# Editing a minibinder against a phage virion morphogenesis protein

The target, a phage virion morphogenesis protein from Oscillatoriales (possibly a single domain of it): MIKISVDGKQLKRDVGLVRSRVSNLQPPLRGFGHYLEQETANQFNTETDPQGRRWAELKPSTLQQKRAKGYPDDILTATGEMRSTVYSVATKRSLEFGIRDPKARWHQHGTSKMPQRQIIGITPKRLKYGSKLIKVWIVGRRR

The starting binder, 76 residues long: ESDSDYPIHSSSEGFLIFGILDEKEGTIFFRAFNIDDFSDKKKEILEELKKKYKVSDYSSFSSSQAKELYEALKKA

The site combines an exposed strand edge with a hydrophobic surface. In the starting design, Gly26, Ile28, Phe30 and Ala32 of the binder's third strand form backbone hydrogen bonds with target Ile99, Phe97, Leu95 and Arg93, respectively. The side chains of Ile28 and Phe30 reach into the hydrophobic surface, while binder Phe15 and Ile17 rest against the target's helices. Toward the edges, binder Glu23 meets target His109, and binder Asp37 forms a salt bridge with target Arg93.

All structures and outcomes here are computed from predicted complexes, and none is measured. Each round edits the best binder so far, called the template, and is compared with it.

## Round 1: I28K

The I28K variant is predicted to bind the target less avidly than the template. Binder Ile28 lies against target Phe97, Ile120, Gly121 and Ile122, and with lysine the complex can no longer be placed reliably. Burying a charge is costly, and this nonpolar patch probably offers little in return.

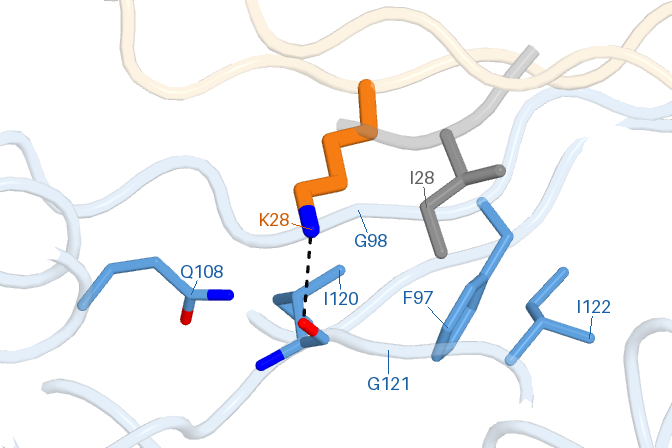
I28K near target Phe97, Ile120 and Ile122, with the old side chain gray, the new one orange and target residues blue. Dashes in these pictures mark polar contacts in a single prediction; the discussion ignores those that don't recur across predictions.

## Round 2: S12N

In the prediction, S12N seems to leave affinity about where it was. Binder Ser12, in a loop, only grazes target Lys135, whereas asparagine touches target Ser131 and hydrogen-bonds to its backbone. Binder Ile8 and Ser10 also gain contact with target Leu127, and Ile8 with Ile122, but the Asp37 salt bridge is lost. These changes may cancel, or each may be worth little.

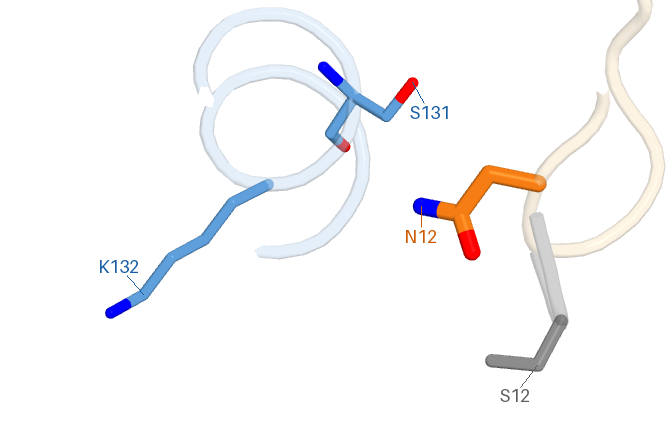
S12N beside target Ser131 and Lys132.

## Round 3: E23R/F30W/D37N

Together, E23R/F30W/D37N appear to hurt predicted binding. No dependable arrangement emerges, so only the old contacts can guide us. Binder Phe30 nestles among target Phe32, Leu36, Leu95, Phe97, Ile122 and Leu127, where tryptophan may be too bulky. However, the variant also reverses the charge beside target His109 and removes the charge paired with target Arg93, so no single edit can be blamed.

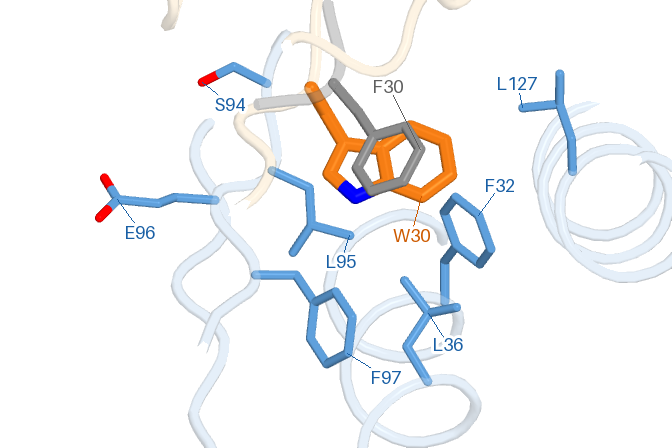
F30W among target Phe32, Leu36, Leu95, Phe97 and Leu127.

## Round 4: I17V

Basically, I17V moves predicted binding very little. Binder Ile17 rests against target Ser131 and Ile134, while valine, one carbon shorter, only brushes Leu127 and Ile134. The Asp37 salt bridge also disappears. Close packing at this position appears dispensable, at least while the side chain stays hydrophobic.

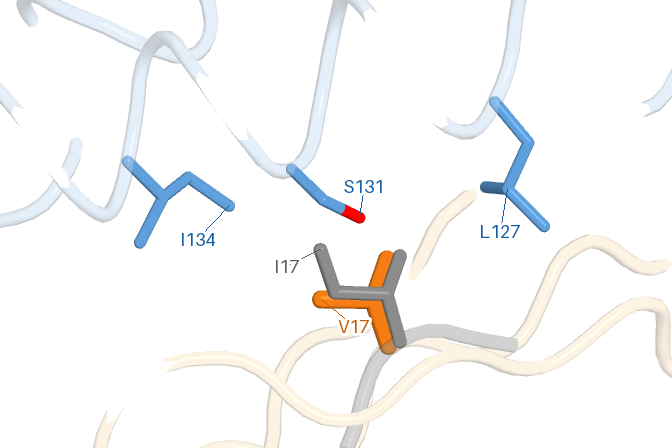
I17V near target Leu127, Ser131 and Ile134.

## Round 5: Y6M

The Y6M variant is expected to bind about as well as the template. Neither tyrosine nor methionine at this position in the binder's first strand keeps a lasting contact with the target. The binder settles somewhat differently, with no evident benefit.

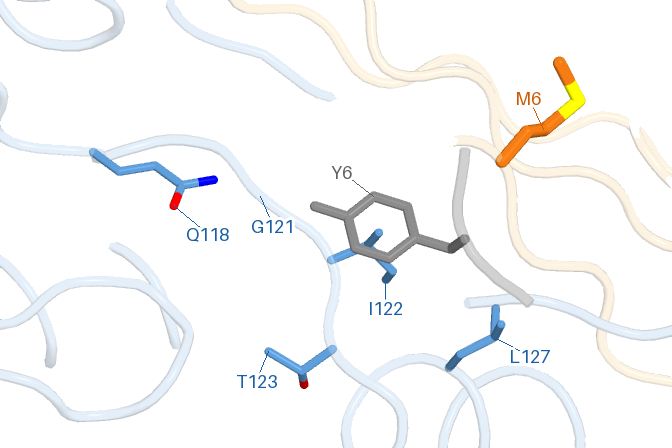
Y6M with target Gln118, Ile122 and Leu127.

## Round 6: I28F

It would seem that I28F lowers predicted affinity. Phenylalanine keeps the position hydrophobic, yet the model finds no convincing fit to replace that of isoleucine against target Phe97 and Ile120 to Ile122. Taken with I28K, this suggests that the patch selects for shape as well as chemistry. Isoleucine is compact and branches at its beta carbon, which also suits a strand.

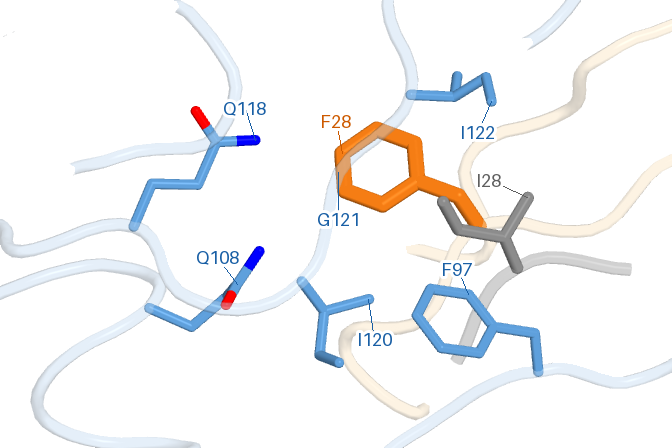
I28F near target Phe97, Ile120, Gly121 and Ile122.

## Round 7: E13R/F30R/S56D

The combination E13R/F30R/S56D seems to harm modelled binding, and the binder's placement becomes uncertain. In the template, binder Glu13 touches target Ile138 and Val139, and Ser56 has no regular partner. F30R is the natural suspect because it exchanges a well-enclosed aromatic ring for a charge, though it is not tested alone.

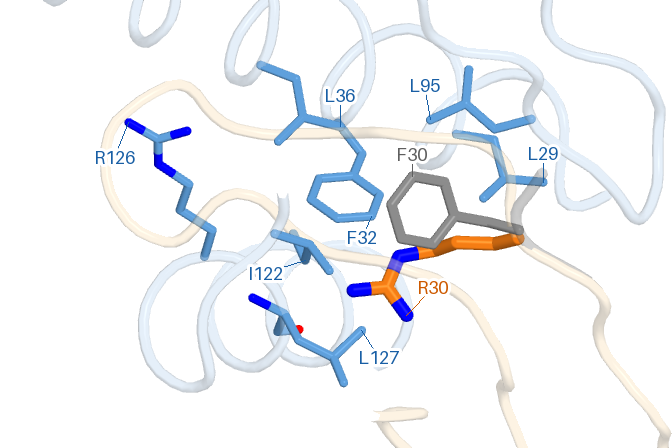
F30R among target Leu29, Phe32, Leu36, Leu95 and Ile122.

## Round 8: E23D/I28S/F29E

E23D/I28S/F29E pushes predicted binding downward, leaving no trustworthy model of the complex. Serine would fill little of the space that binder Ile28 occupies. Glutamate replaces the Phe29 ring that lies against target Ser94, and could be repelled by nearby target Glu96. Aspartate shortens the side chain beside target His109. Any of these might contribute.

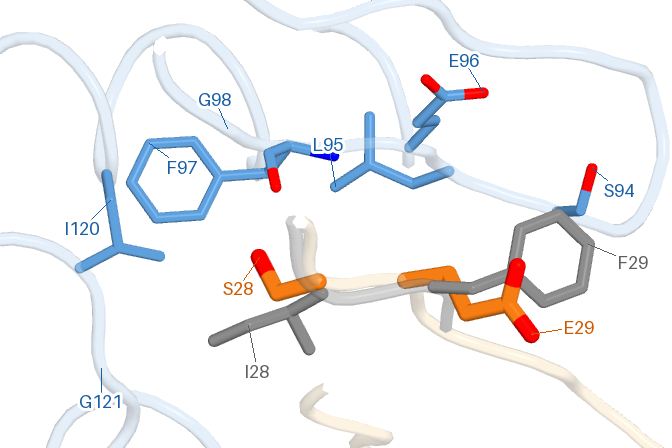
I28S and F29E along target Ser94 to Gly98, with Ile120 and Gly121.

## Round 9: E23F

The E23F variant is predicted to hold the target about as well as the template does. Phenylalanine keeps the contact and backbone hydrogen bond with target His109 and also touches Gln108, while the Asp37 salt bridge drops out. A backbone bond needs no particular side chain, which may explain why this loop position accepts such different chemistry.

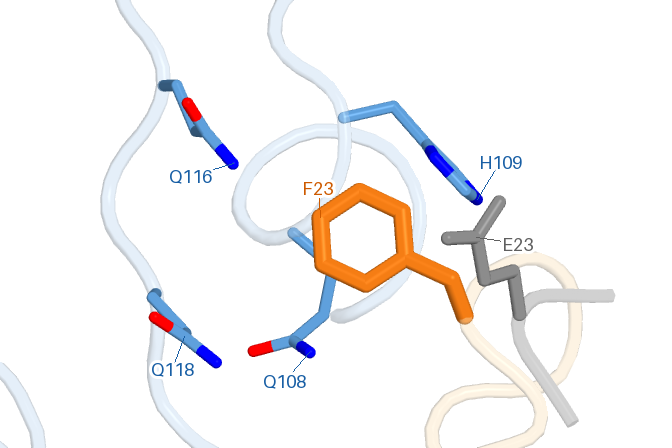
E23F beside target Gln108, His109, Gln116 and Gln118.

## Round 10: F15Q/F29G/R31P

F15Q/F29G/R31P appears to leave predicted affinity lower, with no reliably positioned binder. Glutamine puts a polar group where binder Phe15 covers target Val22, Leu25 and Ile138. Glycine removes the ring beside target Ser94 and makes the strand more flexible. Binder Arg31 only skims target Arg93 and Ser94, but proline lacks the backbone NH that sheet pairing uses. Lost packing and a disturbed strand are both plausible causes.

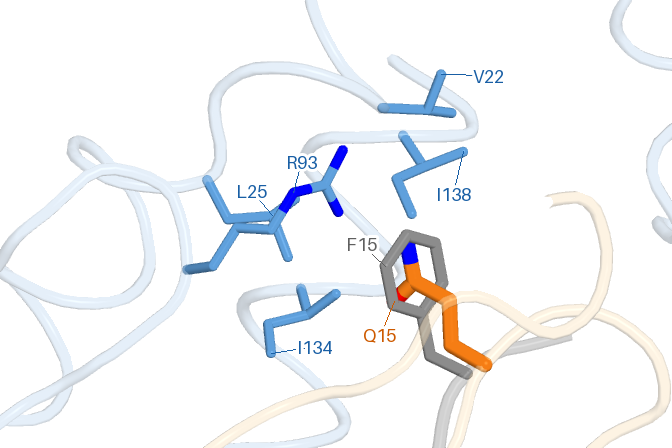
F15Q near target Val22, Leu25, Ile134 and Ile138.

## Round 11: E13K

E13K seems not to matter for predicted binding. Glutamate touches target Ile138 and Val139, and lysine touches Lys135 and Val139. Elsewhere, binder Lys24 gains a backbone hydrogen bond to target Arg105, and the Asp37 salt bridge is lost. Tolerance of a charge reversal suggests that the tip of this loop side chain stays in water.

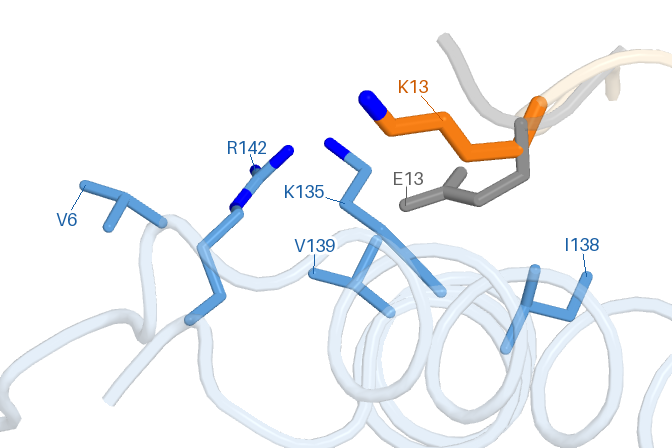
E13K near target Lys135, Ile138, Val139 and Arg142.

## Round 12: S12Y/T27L/I28Y

S12Y/T27L/I28Y sends modelled binding downward and yields no credible docking. Binder Ser12 has little contact to lose, and Thr27 lies against target Gly98. Tyrosine at binder position 28 resembles the phenylalanine that fares poorly alone, so a mismatch in shape could suffice, although the other edits may play a part.

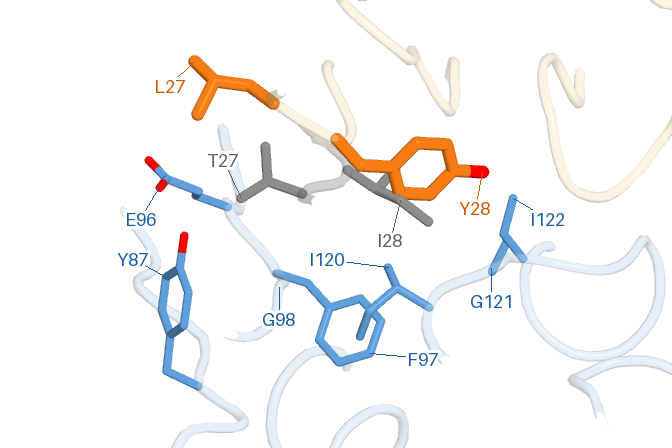
I28Y and T27L near target Tyr87, Phe97, Gly98 and Ile120.

## Round 13: G26A

The G26A variant is predicted to bind far more avidly than the template, and it becomes the new template. The contacts do not explain the gain: alanine keeps glycine's backbone hydrogen bond with target Ile99, and the Asp37 salt bridge is lost. One possibility is that alanine, which allows fewer backbone conformations, steadies the start of the pairing strand.

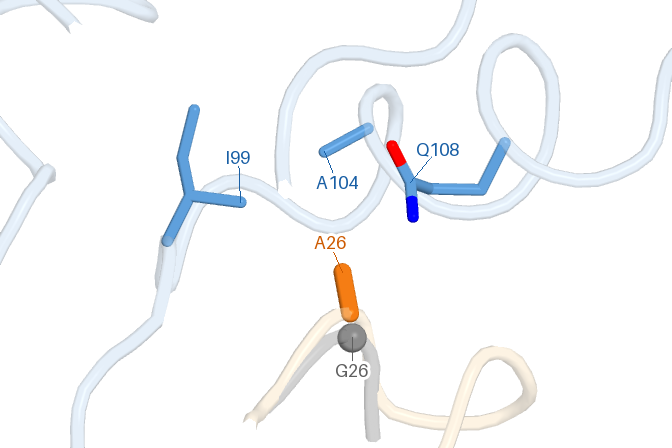
G26A beside target Ile99, Ala104 and Gln108.

## Round 14: K24P

It would seem that K24P reduces predicted affinity. In the template, which now carries G26A, binder Lys24 makes a backbone hydrogen bond to target Arg105. Proline loses it and only grazes Arg105 and His109, and the binder shifts. Its rigid ring probably bends the loop away from a useful conformation.

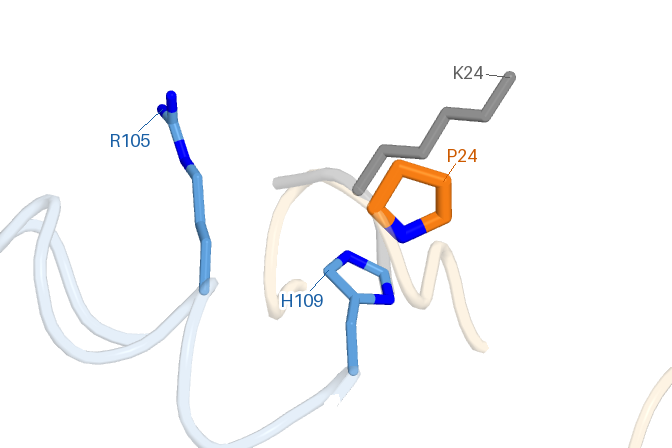
K24P beside target Arg105 and His109.

## Round 15: G19V/A32L/L49Y

G19V/A32L/L49Y seems to help predicted binding, and all three edits join G26A in the template. Binder Leu32 keeps alanine's backbone bond with target Arg93 and adds packing against Leu25, Leu29, Arg93 and Ile134. Binder Val19 reaches target Leu127, where glycine had only brushed Ile122. Position 49, in the binder's helix, has no persistent target contact before or after.

The binder also shifts, bringing its Arg31 against target Ser94. Fuller coverage of the hydrophobic surface is a reasonable explanation, but the credit cannot be divided among the edits.

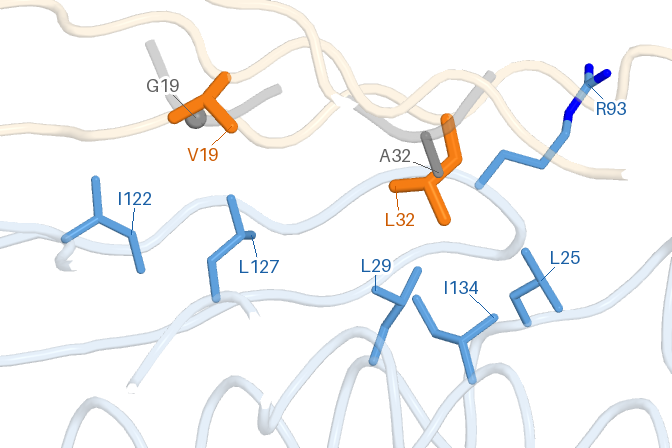
A32L and G19V near target Leu25, Leu29, Arg93, Leu127 and Ile134.

## Round 16: P7Q

P7Q pushes predicted binding sharply upward and is carried forward. Neither proline nor glutamine keeps contact with the target, so the effect is presumably indirect. Removing proline restores a backbone NH and may let the binder's first strand take a more regular shape.

As the binder repositions, its Glu23 trades a backbone bond to target His109 for contact and a hydrogen bond with Gln108, and its Phe29 meets target Ser94. Binder Val19 loses target Leu127, and binder Thr27 loses target Glu96. These exchanges do not obviously account for so large a gain.

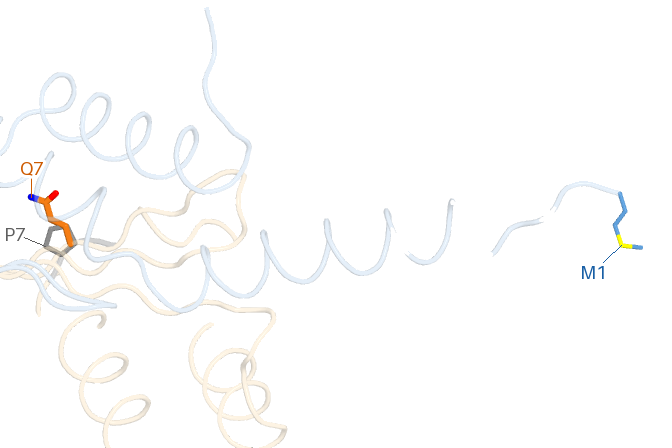
P7Q with target Met1.

## The resulting design

The best design overall carries P7Q/G19V/G26A/A32L/L49Y: ESDSDYQIHSSSEGFLIFVILDEKEATIFFRLFNIDDFSDKKKEILEEYKKKYKVSDYSSFSSSQAKELYEALKKA

It is predicted to bind far better than the starting design, and its interface is modelled with confidence. Binder Ala26 now touches target Arg105 and Gln108, and binder Glu25 forms a salt bridge with Arg105. Binder Arg31 sits close to target Arg93, a potentially unfavorable meeting of like charges.

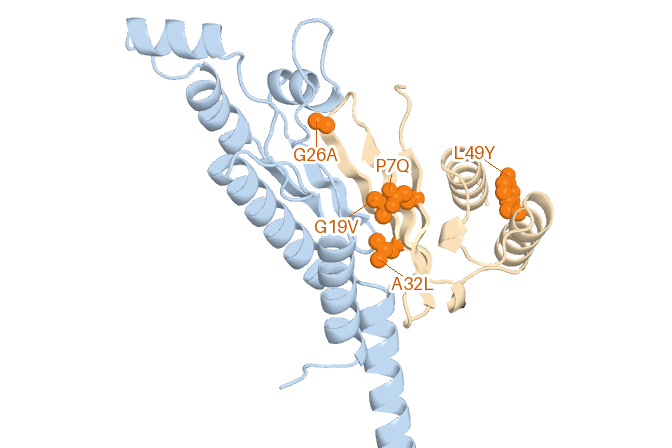
The whole final complex, with the target pale blue, the binder pale orange and side chains that differ from the start as orange spheres.

## What this target wants from a binder

The predictions favor a binder strand whose positions 26, 28, 30 and 32 pair with the target backbone from Ile99 to Arg93. Alanine is much preferred to glycine at 26. Position 28 favors compact, branched isoleucine, and both lysine and phenylalanine are disfavored there. Phenylalanine at 30 fills the main hydrophobic pocket, while leucine at 32 and phenylalanine at 15 cover the surface around target Leu25. The support for these last three is less direct, since they change only alongside other edits.

The predictions also favor avoiding proline at binder positions 7 and 24, and they give reason for caution about charged or polar replacements on the hydrophobic face. Binder loop positions 12, 13 and 23 tolerate the single substitutions tried, and the Asp37 salt bridge appears expendable. The largest predicted gains come from removing a glycine and a proline, which suggests that this target rewards a well-shaped sheet as well as well-fitted side chains.